Designing a nanobody against 4-carboxymuconolactone decarboxylase

The surface that the nanobody covered on this bacterial 4-carboxymuconolactone decarboxylase combined an extended, proline-rich loop with several helices. The helices presented a hydrophobic patch bordered by charged and polar side chains.

Target sequence: MSPLTRALFAAACLLSAGQVTAAHAQTQAPAPAQPATPKPPSRAQQLMGDIAPKLAELTDTVLFGDIWERPGLSRRDRSLVTVSALIAMNRPDQLRSHLALARQNGVKEEELVEAITQLAFYTGWPNAVSAVAVARDVLRPK

Starting nanobody sequence: EVQLVESGGGVVQPGGSLRLSCVASRIRSFASEEAWYRQTPGNQRDWLATIDFFSYIDYADSVKGRFTVSRDNAKNTVYLQMNSLRPEDTALYYCRDEVKGYWGQGTLVTVSS

Predicted complex (target, then binder):
Amino acid sequence: MSPLTRALFAAACLLSAGQVTAAHAQTQAPAPAQPATPKPPSRAQQLMGDIAPKLAELTDTVLFGDIWERPGLSRRDRSLVTVSALIAMNRPDQLRSHLALARQNGVKEEELVEAITQLAFYTGWPNAVSAVAVARDVLRPK
Amino acid sequence: EVQLVESGGGVVQPGGSLRLSCVASRIRSFASEEAWYRQTPGNQRDWLATIDFFSYIDYADSVKGRFTVSRDNAKNTVYLQMNSLRPEDTALYYCRDEVKGYWGQGTLVTVSS
């Protein structure tokens, strides 16, 4: 029987290795692993997960994860369609986020202004003027 | 089907910097929500940061102020800029498509003197 059988007793010190670093944890049980940091809820889950959990799920998995990823329109073109619909419906809160996203997706500022200008004649002058105010805040922040 | 490939891992001294990349191979050409995680041996993967559909970014407290996420949709790439690295940042780093649940292979970061 070799002295290496005594190395198995030295491996018993590994049972105490994570307990107390000051004593190098000779006789104590290993310290528990640090808890994993959890991912926070998505923005959709934060906004509506408490009262409309299915809508939050569908927003993330279907709207963003499927529809916006479909190849039939580019993200640029999808942004232009979405911004246009939000202008037509006078939805300034959603328009704010989607104007910023349109810029990220390659729609130029001048193109967004042209879209607003055109939509004055198809969706109503007040809707277009309201969209100008939102666009100023998003495209030219202080 | 999405395939994610991390790169940019390596060995760096404490206080140093590295930039990780996560390149996505997608039929549809871009991702809606992506996150960075890291894992040390014997532990679960820890969430570090998420960039959502609108490019809003959340950071874990342990890395806030030191790590920065960015995204280039034209290249289907998400970046993790890691500054002021510490020995406790030594880990295998993963990106994840949060909508579809796909993981990359991981890239190793070692911070040692």

Residues are numbered sequentially along each chain, without an antibody numbering scheme. Every structure here, and every gain, loss or tie in binding, was a computational estimate rather than a measurement.

At the start, the binder's CDR2 loop placed Phe53 and Phe54 on the patch formed by target Phe64, Trp68, His98 and Leu101. CDR1 reached target Phe64, Glu69 and Arg75, CDR3 met target Lys39 and Glu69, and framework Trp47 lay along the target loop from Thr37 to Pro40. Each mutant carried one replacement in the best design so far and was compared with that design.

1. Binding was evaluated for F30E, which was predicted to weaken it. In CDR1, Phe30 had rested against target Arg75. Glutamate kept that contact but formed no salt bridge, and the binder shifted, bringing its Phe53 against the same arginine. An opposite charge was apparently a poor substitute for the aromatic ring.

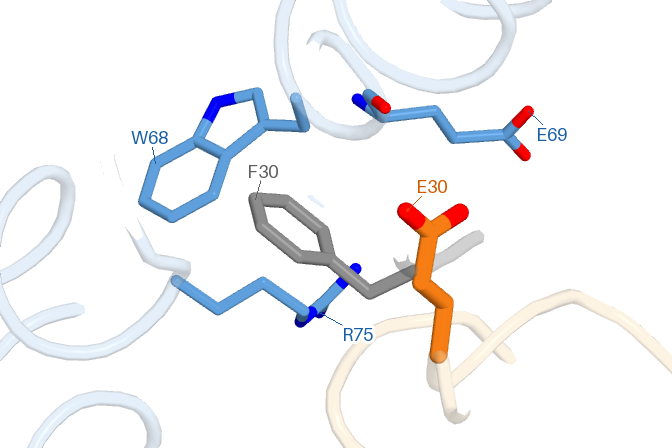
F30E beside target Trp68, Glu69 and Arg75, with the old side chain gray, the new one orange and target residues blue. Only one of the repeated predictions is pictured each time, with dashes for its possible hydrogen bonds; only those that persist from model to model count as bonds in the text.

2. With D58K, the expected result was essentially no change in binding. This CDR2 position traded a salt bridge with target Arg43 for a hydrogen bond to target Gln46 and contact with target Pro40. Framework Asn43 also gained a bond to the backbone of target Gln34, so the gains may have offset the loss.

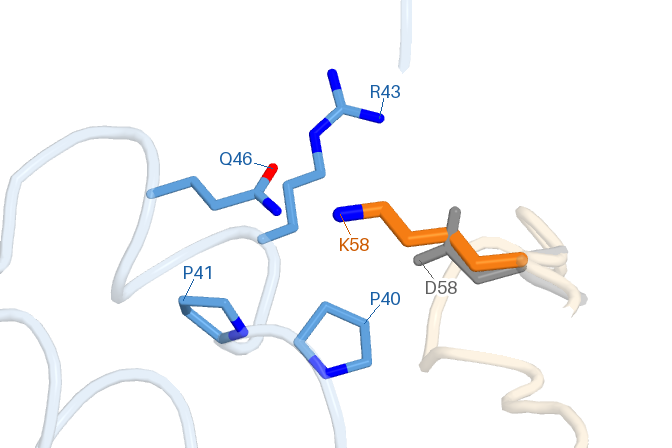
D58K with target Pro40, Pro41, Arg43 and Gln46.

3. The F30D mutant was predicted to be less able to bind. The short aspartate hardly reached target Arg75, the binder moved, and its Ser32 no longer lay against target Phe64. Neither acid had paired with the arginine, and the starting design remained the best so far.

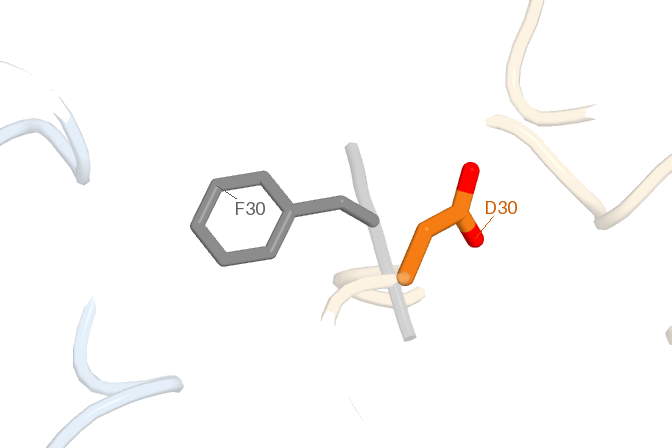
F30D, with the old binder laid onto the new pose and no target residue near enough to draw.

4. Relative to the starting design, F53P probably bound better, according to the model. Phe53 in CDR2 had touched target Phe64, Trp68 and Leu101, whereas proline touched only Phe64. CDR1 then settled differently: Ala31 met target Trp68 and hydrogen-bonded through its backbone to target Glu69, while Phe30 exchanged packing on target Arg75 for a backbone hydrogen bond. Binder Glu33 also escaped the like charge of target Asp60. A compact, rigid residue may have made room for these adjustments. F53P was carried forward.

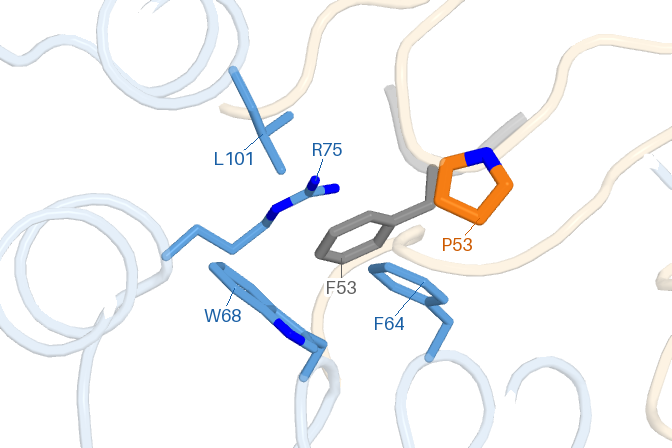
F53P with target Phe64, Trp68, Arg75 and Leu101.

5. The computed affinity with F30R roughly equalled that of the best design so far. Arginine preserved the backbone hydrogen bond to target Arg75, an interaction that needs no particular side chain, which may explain the tolerance. Phe30 was retained.

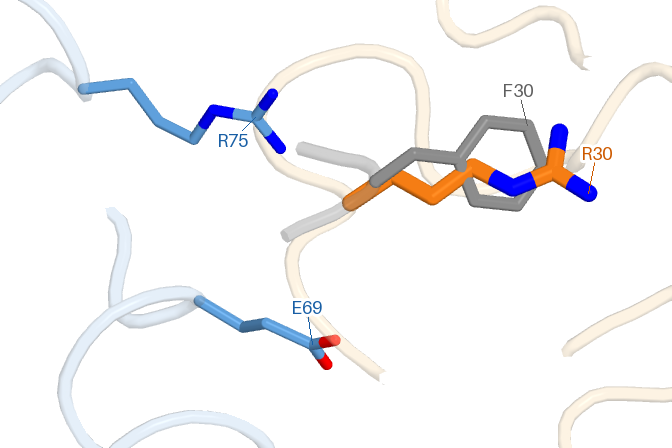
F30R with target Glu69 and Arg75.

6. When P53I was evaluated, it hurt predicted binding. Isoleucine added target Leu101 to the contact with Phe64, but binder Ala31 and Ser32 each lost a hydrogen bond to target Glu69. Extra hydrophobic contact seemed to come at the expense of CDR1.

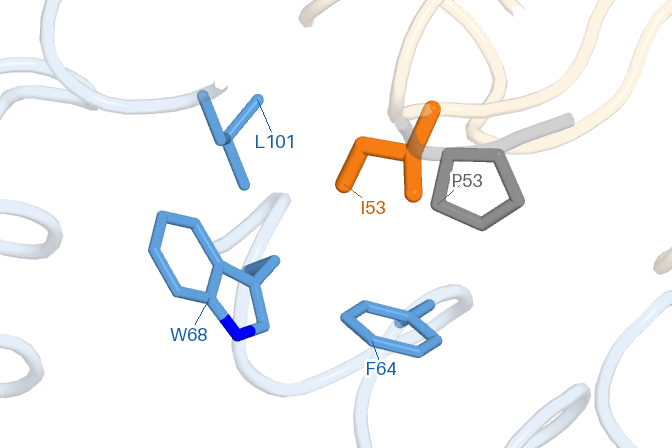
P53I with target Phe64, Trp68 and Leu101.

7. For K100N, the modelled result was a loss of binding. Lys100 in CDR3 had formed a salt bridge with target Glu69 and a hydrogen bond to the backbone of target Gly65. The shorter, neutral asparagine made neither, and neighbouring Val99 left target Asp60. Both reach and positive charge probably mattered.

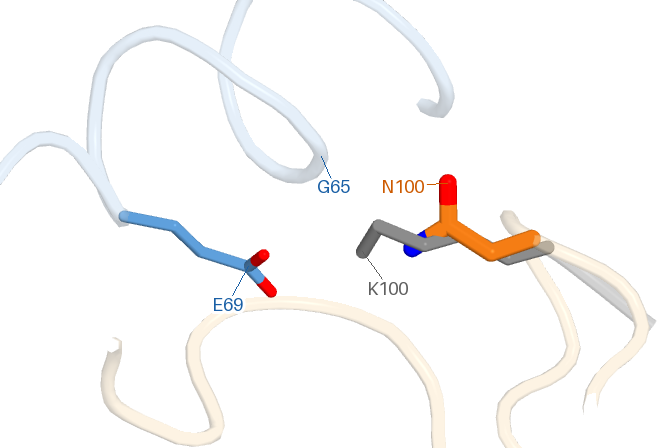
K100N with target Gly65 and Glu69.

8. The P53G mutant was expected to bind less well. Glycine only grazed target Phe64 and Leu101, binder Phe54 lost Leu101, and framework Asp46 lost contacts with target Thr37. Smallness alone evidently did not reproduce proline, whose ring both supplies a nonpolar surface and restrains the backbone.

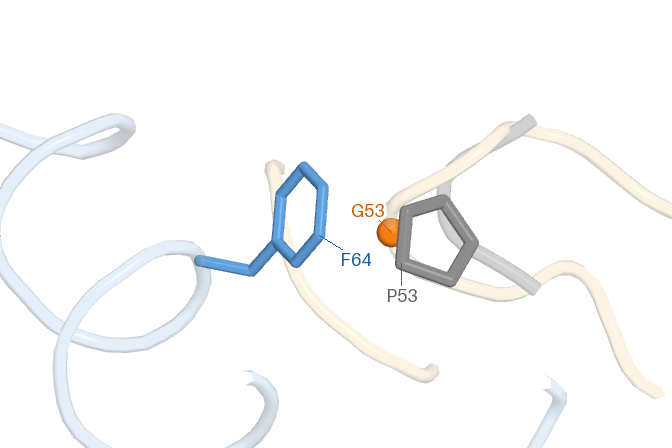
P53G with target Phe64.

9. Compared with the best design so far, R28V was predicted to bind about equally. Arg28 in CDR1 had formed a salt bridge with target Asp66 but sat near the like charge of target Arg70. Valine gave up both and lay against target Glu69 and Arg75. Binder Ser29 gained a backbone hydrogen bond to Arg75, while Ser32 lost its bonds to Glu69. These changes plausibly cancelled, and Arg28 stayed.

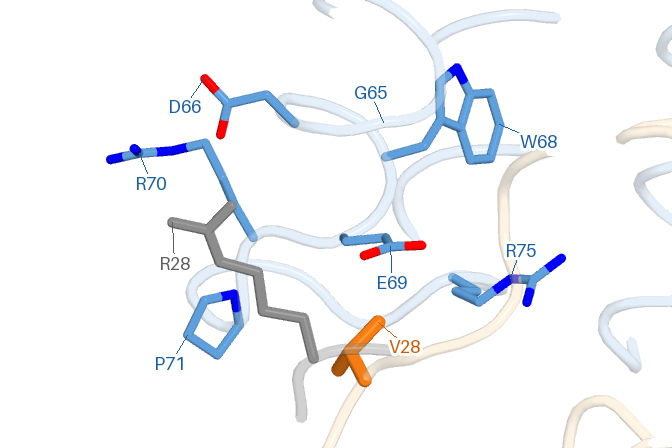
R28V with target Gly65, Asp66, Trp68, Glu69, Arg70, Pro71 and Arg75.

10. The modelled affinity with F54L matched that of the best design so far. Like phenylalanine, leucine at this CDR2 position sat against target Phe64, Ser97, His98 and Leu101, although the backbone hydrogen bond to target Gln104 disappeared. An aromatic ring thus seemed dispensable when another sizeable hydrophobic group took its place. Phe54 was kept.

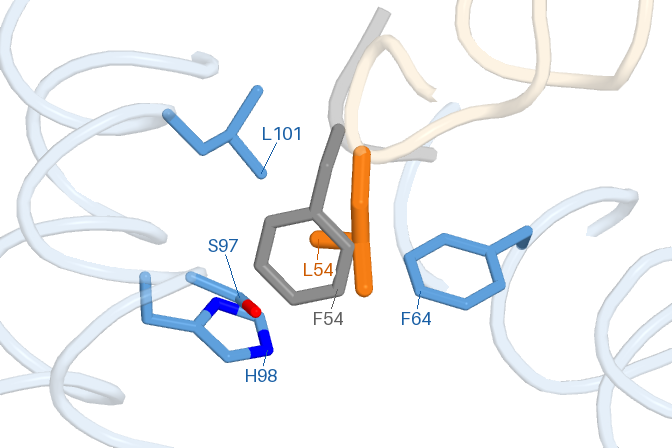
F54L with target Phe64, Ser97, His98 and Leu101.

11. Evaluation of Y56H showed neither help nor harm to predicted binding. Tyr56 in CDR2 had leaned on target Arg43, which the smaller histidine scarcely reached. That contact probably contributed little, and the replacement was not adopted.

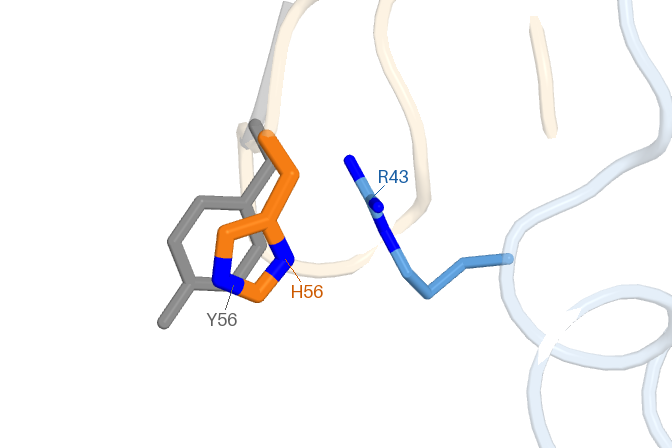
Y56H with target Arg43.

12. With P53M, the expected result was weaker binding. Methionine reached target Phe64, Trp68 and Leu101, as the original phenylalanine had. However, binder Ala31 lost Trp68, and framework Asn73 lost a hydrogen bond to target Asn105. Again, a larger side chain appeared to disturb contacts made by other binder residues.

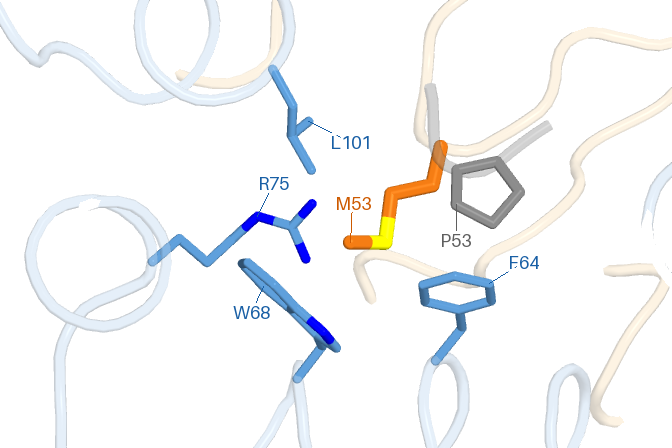
P53M with target Phe64, Trp68, Arg75 and Leu101.

13. The F30Y mutant was predicted to be better able to bind. Tyrosine kept the backbone hydrogen bond to target Arg75, and its hydroxyl gained no evident partner. Elsewhere, binder Ile27 met target Glu69, Arg28 hydrogen-bonded to the backbone of target Pro71, and Asp52 met target Arg43. Binder Glu34 and Asp97 also ceased to lie near the like charge of Glu69. The benefit was therefore probably indirect. F30Y was carried forward alongside F53P.

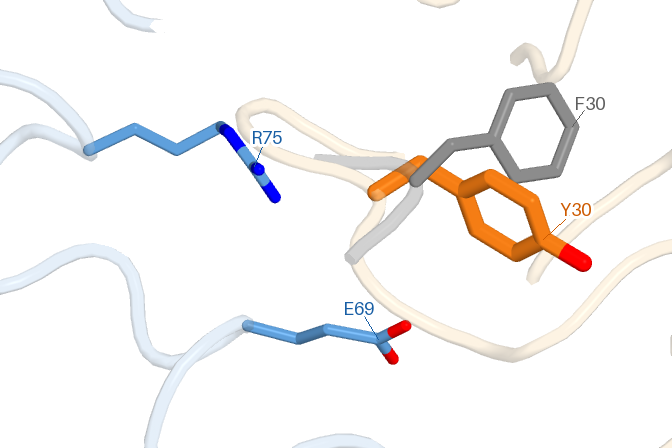
F30Y with target Glu69 and Arg75.

14. Relative to this new best design, A31L probably bound worse, according to the model. Leucine retained the backbone hydrogen bond from CDR1 to target Glu69 and added contact with target Phe64, Trp68 and Leu101. Only a distant bond, from framework Asn43 to target Gln34, was lost. The contacts did not readily explain the result.

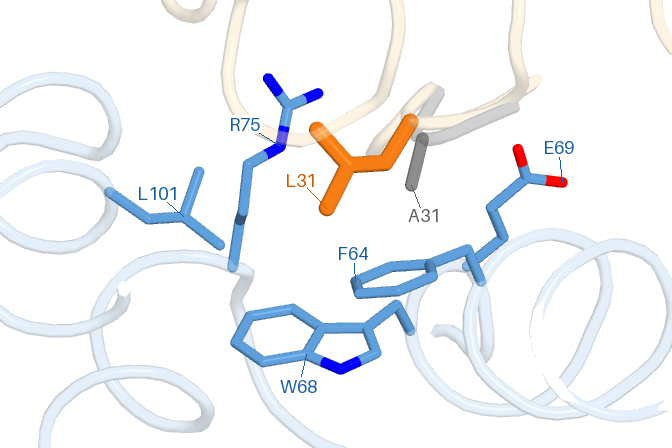
A31L with target Phe64, Trp68, Glu69, Arg75 and Leu101.

15. The computed affinity with S32I trailed that of the best design so far by a wide margin. Ser32 in CDR1 had hydrogen-bonded to target Glu69 through both backbone and side chain, whereas isoleucine merely pressed against it. Binder Ile27 lost Glu69, Arg28 lost target Pro71, and Glu33 and Asp97 approached target acids. Since R28V had shed the serine's bonds without a net penalty, disruption by the branched side chain probably contributed too.

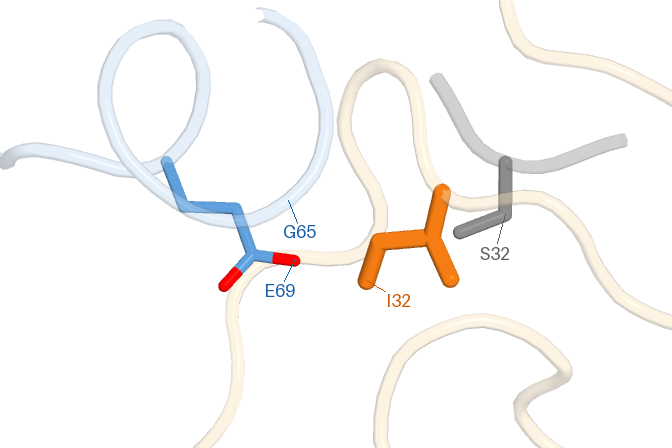
S32I with target Gly65 and Glu69.

16. When F54S was evaluated, it severely hurt predicted binding. No reliable bound arrangement emerged, so the serine's contacts could not be described. Phe54 had covered target Phe64, Ser97, His98 and Leu101. Given that leucine was tolerated, the likely problem was the loss of hydrophobic bulk.

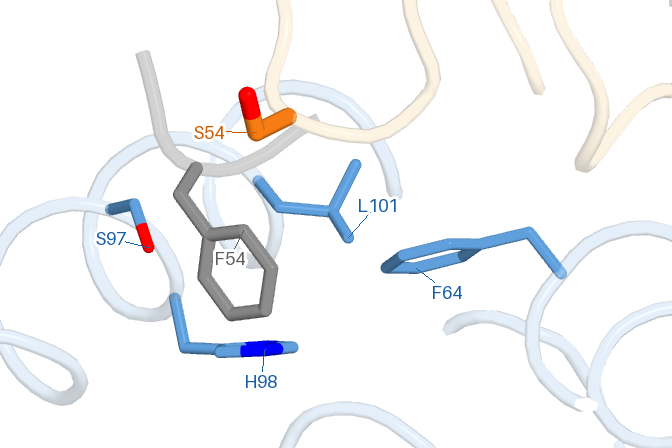
F54S with target Phe64, Ser97, His98 and Leu101.

17. For E33Y, the modelled result was a loss of binding. Glu33 in CDR1 had formed a salt bridge with target Lys39 and touched Ser42. Tyrosine instead hydrogen-bonded to target Asp60 and lay against Phe64. The binder shifted, costing Ala31 its bond to target Glu69 and Trp47 its backbone bond to target Thr37. The new contacts apparently could not repay these losses.

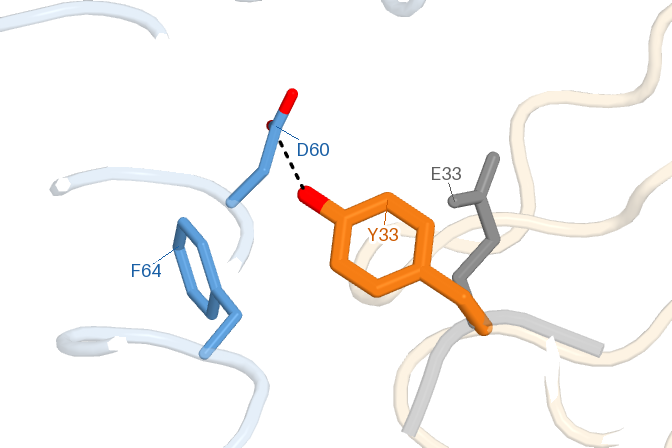
E33Y with target Asp60 and Phe64, the old binder laid onto the new pose.

18. The S55I mutant was expected to bind less well. Ser55 in CDR2 had hydrogen-bonded to target Gln104, which isoleucine could only touch. Binder Phe54 lost its backbone bond to the same glutamine, and Glu33 came near target Asp60. A small polar residue seemed better suited to this amide partner.

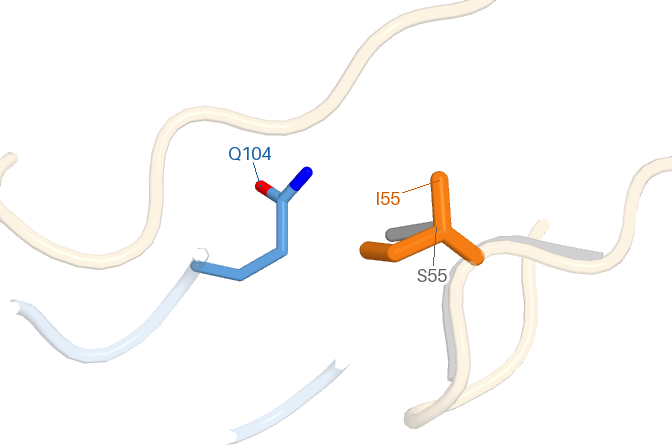
S55I with target Gln104, the old binder laid onto the new pose.

The best design overall was mutant 13, carrying F53P+F30Y. It was predicted to bind far better than the starting nanobody, and its interface was modelled with confidence.

Final nanobody sequence: EVQLVESGGGVVQPGGSLRLSCVASRIRSYASEEAWYRQTPGNQRDWLATIDPFSYIDYADSVKGRFTVSRDNAKNTVYLQMNSLRPEDTALYYCRDEVKGYWGQGTLVTVSS

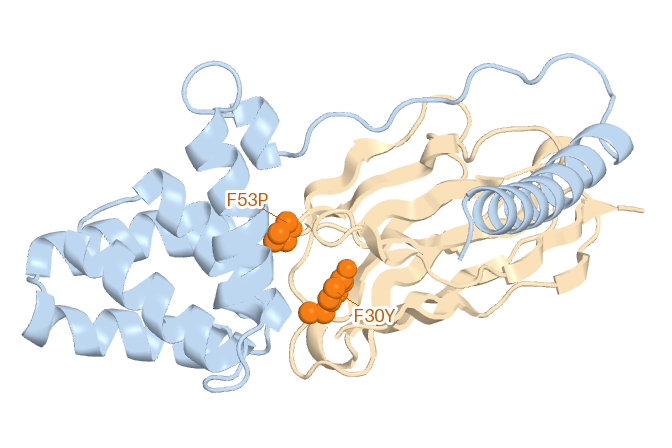
The final complex, with the target pale blue, the binder pale orange and the side chains that differ from the start as orange spheres.

For this target, the predictions favored a sizeable hydrophobic residue, phenylalanine or leucine, at binder position 54, covering target Phe64, His98 and Leu101. Beside it they favored proline at 53 and small residues at 31 and 32, where Ala31 and Ser32 hydrogen-bonded to target Glu69. Tyrosine did best at 30, with its backbone bonded to target Arg75.

Around that centre, they favored complementary partners: binder Lys100 for target Glu69, Glu33 for target Lys39, and Ser55 for target Gln104. Binder positions 28, 56 and 58 each tolerated the one alternative tried. Framework Trp47 lay along the target's proline-rich loop, but its importance was never tested by replacement.

The predictions argued against acids at binder position 30, glycine or larger hydrophobic residues at 53, and added bulk at 31 or 55. Above all, they disfavored a branched hydrophobic residue at 32 and a small polar one at 54.